The starting design is a 63-residue helical minibinder set against the probable chemoreceptor glutamine deamidase CheD. All the complexes described here are computer models, and the binding outcomes are predicted from them rather than measured.

Target sequence: MMERQNIGIADMKLARGQGTLVTYALGSCIGICLWDPLLKIGALVHIMLPINMETNRTSPFKYADTGIRLTISKMEFMGAKRTRIIAKIAGGAKMFNVPANSNLGNIGQRNIESVHQVLRQEGIRLLKEDVGGSAARTLFFDVATGEGTVKIYGNVERKL

Starting design: NFNIKKMMEIALSSKDLKEAKEELKKTYKRYKEAKPGSEEAKELKNVLKAMFKEIKLMLELMQ

Predicted complex (target, then binder):
């Protein structure tokens, strides 16, 4: 029996052995799959912003830096090994044109750059990605196989 | 629960982000024109969710 779990905005879920993790409506946000292929421990985190600058620190999965690091820590608590964990990511689109000199128009690109930097800092191999552009994405991640699937409006489907 | 009519009201209440709101209106029109229950309608609803999230995020960052 195949179990599917939905990951909402600024949230994360883990699964072991089998199951599909899915997150919808990725605009400038990034969906990040992390996977230990030996133990079949997988996680999907849906981050919104590149760096945690909140003074109260109540939303760690909202940000690339705290979201990725906490997810790795939880996977390690389950027995995952950092040297085995791989990543696959999707999102980081620019959905709208905004006025010149606005920092709002590059949120997606900043998220992509921050996710790359944090994964590198944590020693996590980024195996595949489907990022940028202008289209909203849905990201599916199969914990048993490590296969990712990106779906886009118009019956477009790509493997990760 | 996602309520498209309520989200349209919230997104359009601000004076800011006129171009983003025009794209939202166009996408909402396409959603309304799609056959209810169709795959196209489901895909457009997902696009609308992403647009609402993006507009909300941009408005929050402007404050």
């Amino acid at each position: 029996m195949m179990e599917r779990q939905n990951i909402g905005i600024a949230d994360m879920k883990l699964a072991r052995g089998q199951g599909t993790l899915v997150t919808y409506a990725l605009g400038s946000c990034i969906g990040i799959c992390l996977w230990d292929p030996l133990l079949k421990i997988g996680a999907l985190v849906h981050i919104m912003l590149p760096i945690n600058m909140e003074t109260n620190r109540t939303s760690p999965f909202k940000y690339a830096d705290t979201g990725i690091r906490l997810t790795i820590s939880k996977m390690e608590f389950m027995g995952a090994k950092r040297t085995r964990i791989i990543a696959k990511i999707a999102g980081g689109a620019k959905m709208f044109n905004v006025p010149a000199n606005s920092n709002l128009g590059n949120i997606g690109q900043r998220n992509i750059e921050s996710v790359h930097q944090v994964l590198r800092q944590e020693g996590i191999r980024l195996l595949k990605e489907d990022v940028g552009g202008s289209a909203a994405r849905t990201l599916f991640f199969d914990v048993a196989t490590g296969e990712g699937t990106v779906k886009i409006y118009g019956n477009v489907e790509r493997k990760l | 629960n996602f309520n498209i009519k309520k989200m349209m009201e919230i997104a359009l209440s601000s004076k800011d982000l006129k171009e983003a709101k025009e794209e939202l209106k166009k996408t909402y029109k396409r959603y309304k024109e799609a056959k209810p229950g169709s795959e196209e309608a489901k895909e457009l609803k997902n696009v609308l969710k992403a647009m609402f999230k993006e507009i909300k995020l941009m408005l929050e960052l402007m404050q």

The binder's third helix makes most of the contact. At its start, binder Glu40, Glu43, Leu44 and Val47 gather around target Tyr153. Midway, binder Glu54 hydrogen-bonds to target Ser28. At its end, binder Leu57, Met58, Leu61 and Met62 cover a nonpolar patch formed by target Met48, Leu49, Phe96, Leu104 and Ile107. From the second helix, binder Ala20 and Glu23 rest on target Phe96, and Arg30 reaches target Tyr153.

Each round edits the binder, starting from the running best and comparing the result with it.

## Round 1

What does Ala20Val do in the second helix?

Prediction: A large loss. Binder Ala20 rests against target Phe96, but with valine the model finds no reliable binding arrangement. Valine branches close to the backbone and may crowd this spot, though no contacts are available to confirm that.

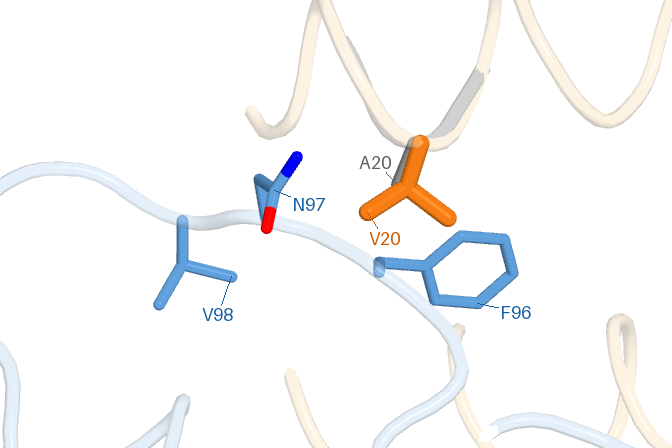
Ala20Val laid onto the earlier design's pose near target Phe96, Asn97 and Val98, with the old side chain gray, the new one orange and target residues blue. Here and below, any dashes link polar atoms that lie close in one sampled model; the text goes by what most predictions agree on, which may be fewer bonds.

## Round 2

How does Ala20Gln fare at the same position?

Prediction: The edit is predicted to be harmless, but it is not kept. Glutamine touches target Phe96 as alanine does, so a longer, flexible side chain seems to fit. Elsewhere, binder Glu39 gains a salt bridge to target Lys151, and binder Glu54 replaces Ala50 against target Met95.

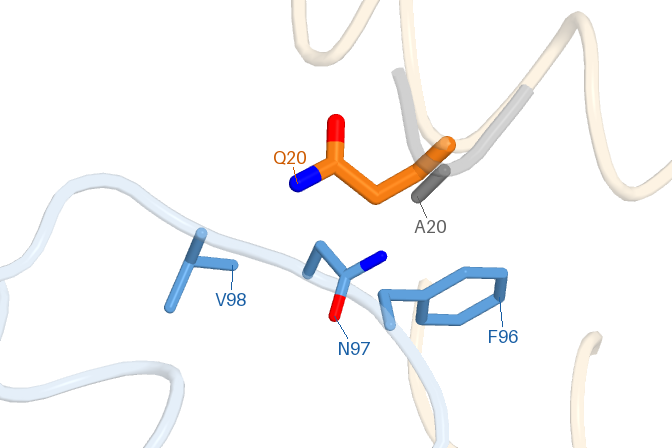
Ala20Gln with target Phe96, Asn97 and Val98.

## Round 3

What follows from Glu19Arg, a charge reversal in the second helix?

Prediction: Predicted affinity decreases. Binder Glu19 only grazes target Asn97, and arginine brushes both Asn97 and Pro99. Binder Ala50 loses touch with target Met95, but it also does so harmlessly in round 2, so the contacts leave the loss unexplained.

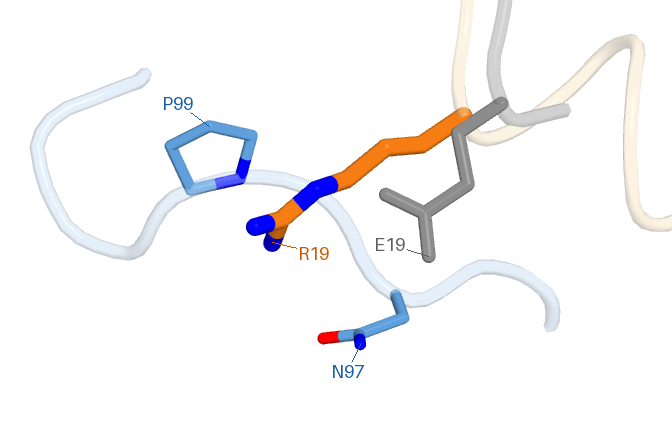
Glu19Arg with target Asn97 and Pro99.

## Round 4

What is the effect of Leu57Glu, late in the third helix?

Prediction: The edit is predicted to destabilize the complex. Leucine lies against target Met48, Leu49 and Ile107. Glutamate keeps only Met48 and forms a salt bridge with target Lys62. The binder shifts, and its Glu40 and Glu43 lose their hydrogen bonds to the target. One ion pair apparently cannot repay the lost nonpolar packing.

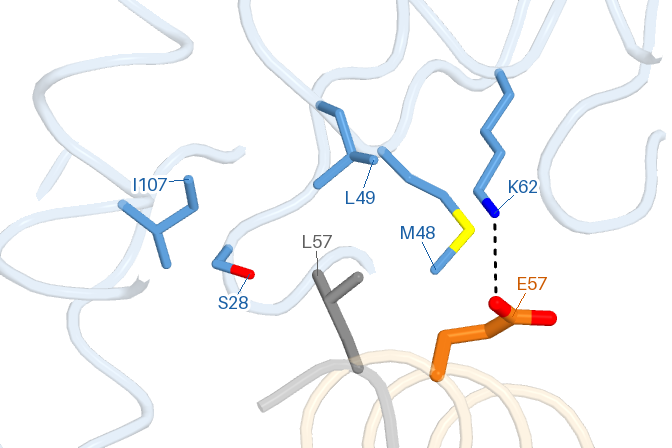
Leu57Glu with target Met48, Leu49, Lys62 and Ile107.

## Round 5

How does the end of the third helix take Met58Tyr and Leu61Trp?

Prediction: Together they bring a large predicted loss. Binder Tyr58 keeps methionine's contact with target Leu104 but loses Phe96. Binder Trp61 touches target Leu49 in place of Leu104 and Ile107. Binder Glu54 also loses its bond to the target's Ser28 backbone. The rings may be too bulky here, though neither edit is tested alone.

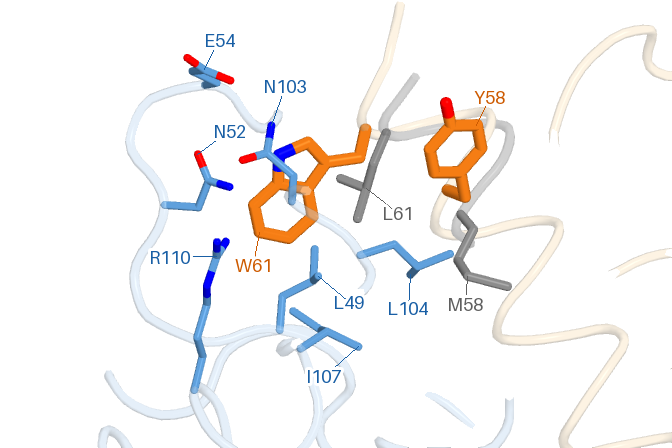
Leu61Trp and Met58Tyr with target Leu49, Leu104 and Ile107.

## Round 6

What comes of pairing Ala20Leu with Glu43Pro, early in the third helix?

Prediction: Predicted affinity decreases sharply. Binder Leu20 still touches target Phe96, but binder Ile55 and Met58 no longer do. Proline stays against target Tyr153 yet cannot make glutamate's hydrogen bonds to the backbone of target Gly154 and Asn155, and binder Glu40 loses its bond to Tyr153. Proline may also distort the helix, but either edit could contribute.

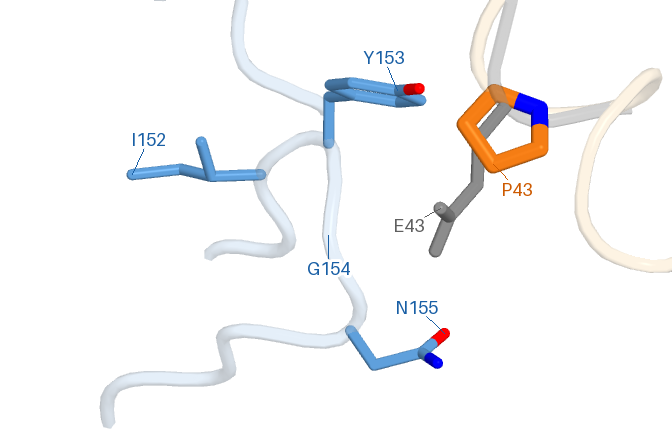
Glu43Pro with target Tyr153, Gly154 and Asn155.

## Round 7

What happens with Glu54Asp, midway along the third helix?

Prediction: A gain, and this design becomes the running best. Aspartate preserves glutamate's hydrogen bonds to the side chain and backbone of target Ser28. It now nestles against target Gly27 and Ser28 in place of Phe96. Being one carbon shorter, it plausibly holds the same bonds with a closer fit and less flexibility to give up.

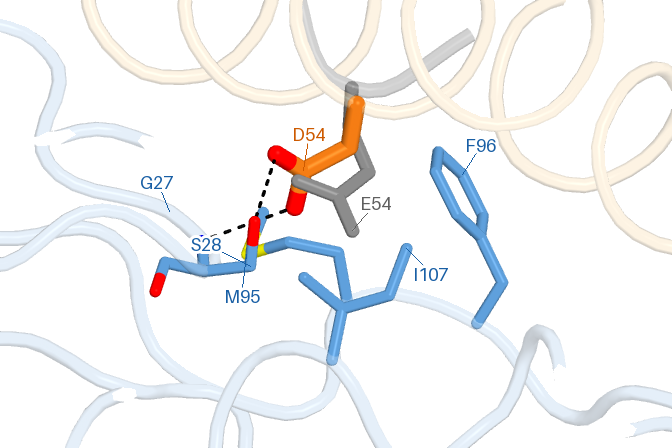
Glu54Asp with target Gly27, Ser28, Met95 and Phe96.

## Round 8

How do Leu44Asn and Met58Lys, both in the third helix, affect the design?

Prediction: The pair is predicted to be very harmful. Binder Asn44 still touches target Tyr153, but binder Arg30 and Glu40 lose their hydrogen bonds to it. Binder Lys58 retains target Leu104 and loses Phe96. Both edits put polar groups against water-avoiding surfaces, a likely cost that cannot be divided between them.

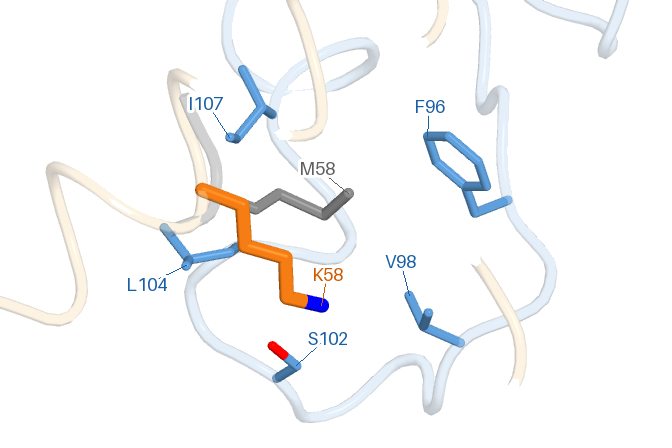
Met58Lys with target Phe96, Leu104 and Ile107.

## Round 9

What does Ile10Lys do in the first helix?

Prediction: Essentially no change, and the running best stands. Neither side chain makes lasting contact with the target, which probably explains the tolerance. Binder Asp54 picks up a contact with target Met95, without evident benefit.

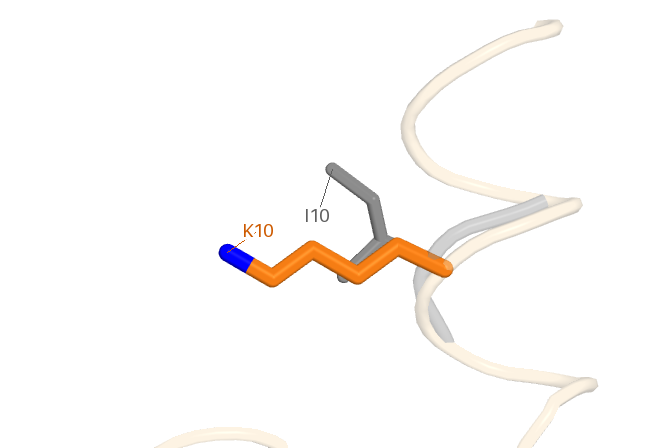
Ile10Lys, with no target residue close enough to be drawn.

## Round 10

What results from Asp16Gly in a loop and Asn46Ile in the third helix?

Prediction: Predicted affinity increases, and both edits are carried forward. Binder position 16 stays clear of the target before and after. Binder Asn46 touches target Ala25 and hydrogen-bonds to its backbone and to target Thr138, whereas isoleucine keeps only the packing on Ala25. A nonpolar contact may be worth more here than bonds that compete with water, but the loop glycine could also be responsible.

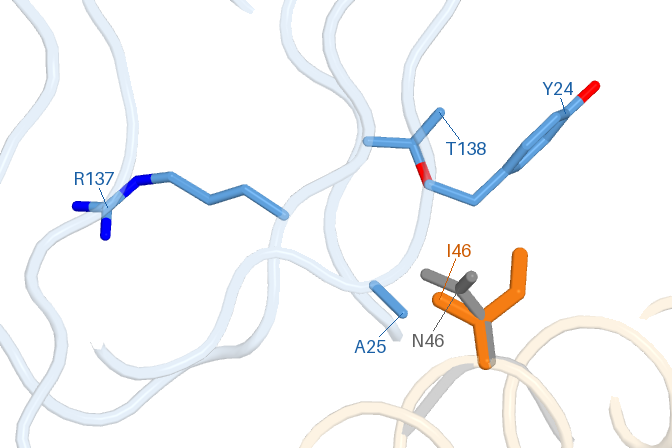
Asn46Ile with target Tyr24, Ala25 and Thr138.

## Round 11

How does Ile46Tyr compare at that third-helix position?

Prediction: A loss. Tyrosine leaves target Ala25 for Tyr24. Further off, binder Val47 gains contact with target Tyr153, while binder Leu57 loses target Met48. The ring may be too large for the spot beside Ala25 that asparagine and isoleucine both occupy.

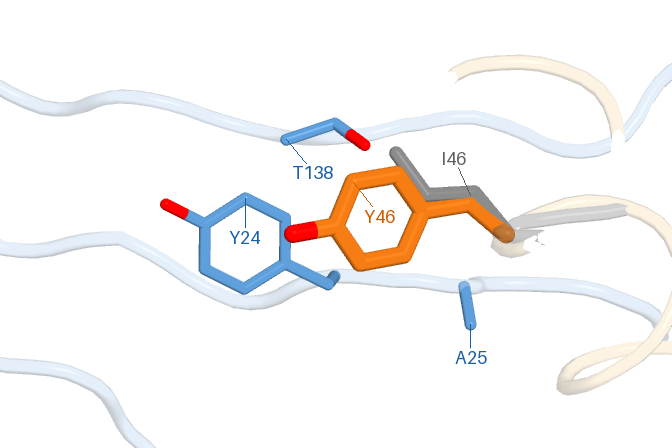
Ile46Tyr with target Tyr24, Ala25 and Thr138.

## Round 12

What is the effect of Glu60Ile, near the binder's C-terminus?

Prediction: The edit is predicted to be neutral and is set aside. Glutamate only skims target Lys62, and isoleucine makes no persistent contact, so little seems to be at stake.

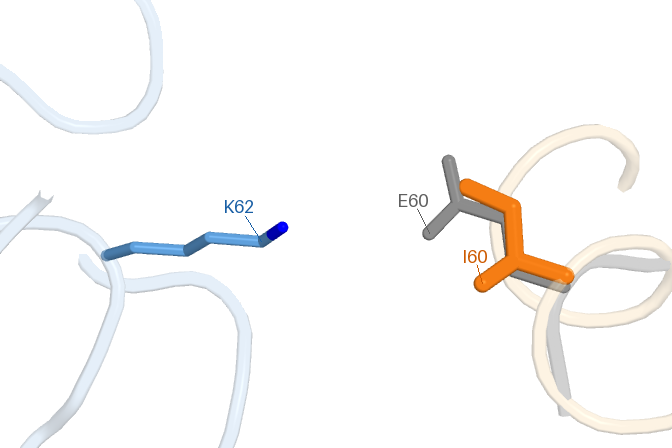
Glu60Ile with target Lys62.

## Round 13

How do Ala20Pro, Lys53Asp and Leu57Ile fare together?

Prediction: The trio is predicted to stabilize the complex and enters the running best. In the second helix, binder Pro20 keeps target Phe96 and adds Val98. In the third, Asp53 keeps lysine's contact with target Ile9 but gives up the packing and backbone hydrogen bond at Ala25. Binder Ile57 covers target Met48, Leu49 and Ile107, as leucine does. Proline's extra nonpolar contact is a plausible source of the gain, but no variant isolates it.

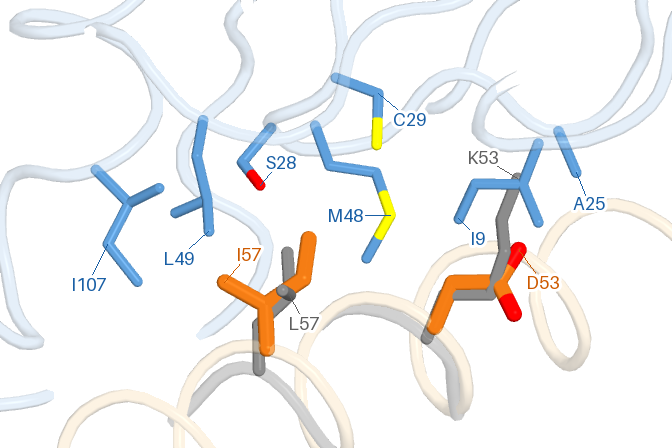
Leu57Ile and Lys53Asp with target Ile9, Ala25, Met48, Leu49 and Ile107.

## Round 14

What follows from Arg30Gln, Leu44Asn and Leu61Tyr, spread across both contacting helices?

Prediction: The combination is predicted to be harmful. Binder Gln30 and Asn44 both fall away from target Tyr153, removing a hydrogen bond and a packing contact, and binder Glu40 loses its bond too. Binder Tyr61 keeps target Leu49 and Leu104 but trades Ile107 for Arg110. The weakened hold on Tyr153 may matter most, although the effects cannot be separated.

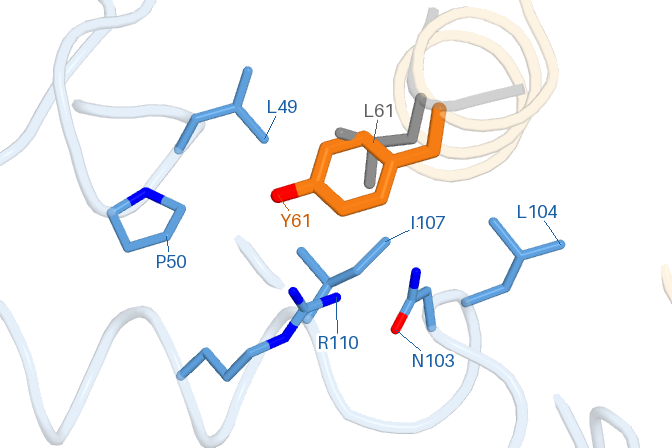
Leu61Tyr with target Leu49, Leu104, Ile107 and Arg110.

## Round 15

What do Glu40Phe and Ile57Glu do, toward opposite ends of the third helix?

Prediction: A large loss, with no dependable placement of the binder in the model. Phenylalanine cannot make glutamate's hydrogen bond to target Tyr153, and Glu57 puts a charge where isoleucine meets target Met48, Leu49 and Ile107. Round 4 makes Glu57 a suspect, but Phe40 may add to the damage.

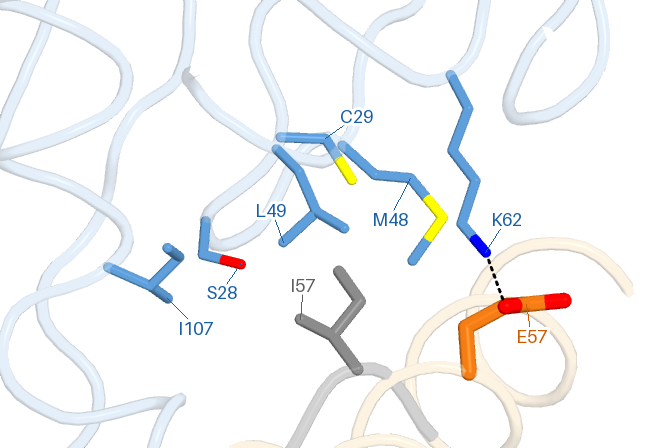
Ile57Glu with target Met48, Leu49, Lys62 and Ile107.

## Round 16

How does Glu60Ile fare on the present running best?

Prediction: Predicted affinity is about unchanged, and glutamate stays. Binder Glu60 now forms a salt bridge with target Lys62 but also lies near the like-charged target Glu54. Isoleucine only grazes target Met48, Leu49 and Lys62. Removing an attraction and a repulsion together may roughly cancel out.

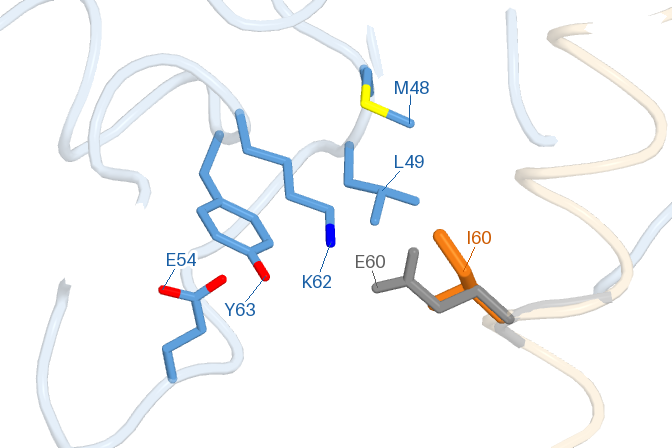
Glu60Ile with target Met48, Leu49, Glu54 and Lys62.

## Round 17

What comes of Glu23Asp in the second helix, with Glu43Ile and Leu61Asp in the third?

Prediction: These edits are predicted to destabilize the complex greatly. Binder Asp23 keeps target Phe96 and a hydrogen bond to the Asn97 backbone, with less packing. Binder Ile43 still touches target Tyr153 but loses the backbone bonds to Gly154 and Asn155, and binder Arg30, Glu40 and Leu44 all release Tyr153. Binder Asp61 gains a salt bridge to target Arg110 while losing Leu104 and Ile107. Both ends of the interface appear to suffer, so no single edit can be blamed.

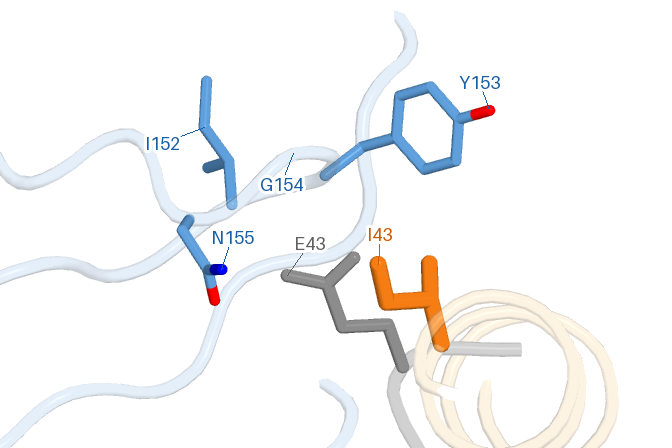
Glu43Ile with target Tyr153, Gly154 and Asn155.

## Round 18

What does Glu39Gln do at the start of the third helix?

Prediction: The edit is predicted to be harmless, and the running best stays as it is. Glutamate has no stable target contact and glutamine just brushes target Asn155, so this charge seems to matter little.

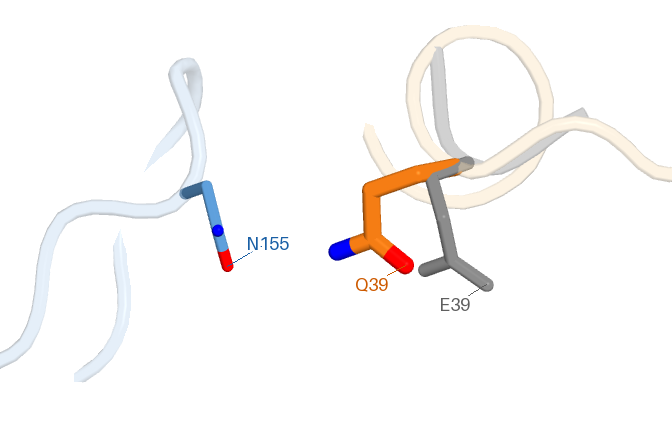
Glu39Gln with target Asn155.

## What this target wants

The best design overall comes from round 13 and carries Asp16Gly, Ala20Pro, Asn46Ile, Lys53Asp, Glu54Asp and Leu57Ile. It shows a large predicted gain over the start, and its interface is modelled with confidence.

Final design: NFNIKKMMEIALSSKGLKEPKEELKKTYKRYKEAKPGSEEAKELKIVLKAMFDDIKIMLELMQ

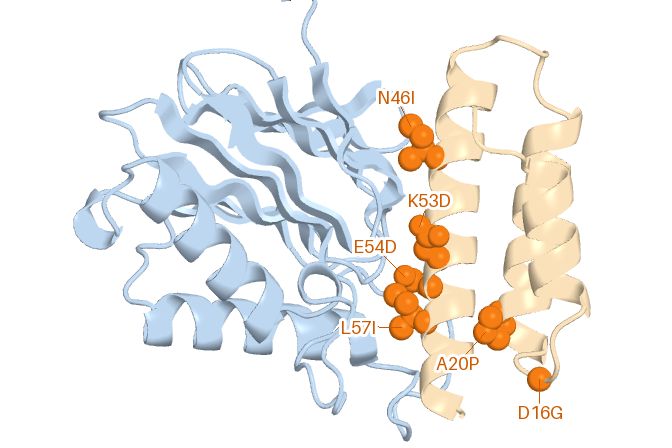
The whole final complex, with the target pale blue, the binder pale orange and side chains that differ from the start as orange spheres.

The predictions favor a binder that holds three regions. Around target Tyr153, they favor keeping binder Arg30 and Glu40 as hydrogen-bond partners, Leu44 for packing, and Glu43 to bond with the backbone of target Gly154 and Asn155. In the middle, they favor a short acidic residue, binder Asp54, at target Ser28, the only gain traced to a single edit. Nearby, isoleucine is preferred to tyrosine at binder position 46, against target Ala25.

On the nonpolar patch, the predictions favor medium-sized nonpolar side chains: binder Ile57 or Leu57, Met58 and Leu61. Target Phe96 is also cradled by binder Pro20, Glu23, Met51 and Ile55. Binder positions 10, 39 and 60 tolerate the edits tried.

The predictions argue against valine at binder position 20, arginine at 19 and glutamate at 57. With less certainty, since the edits come in groups, they also disfavor aromatic or charged residues at 58 and 61 and edits that loosen the hold on target Tyr153. Trading nonpolar packing for a salt bridge at the patch's rim brings no predicted gain in any design that does so.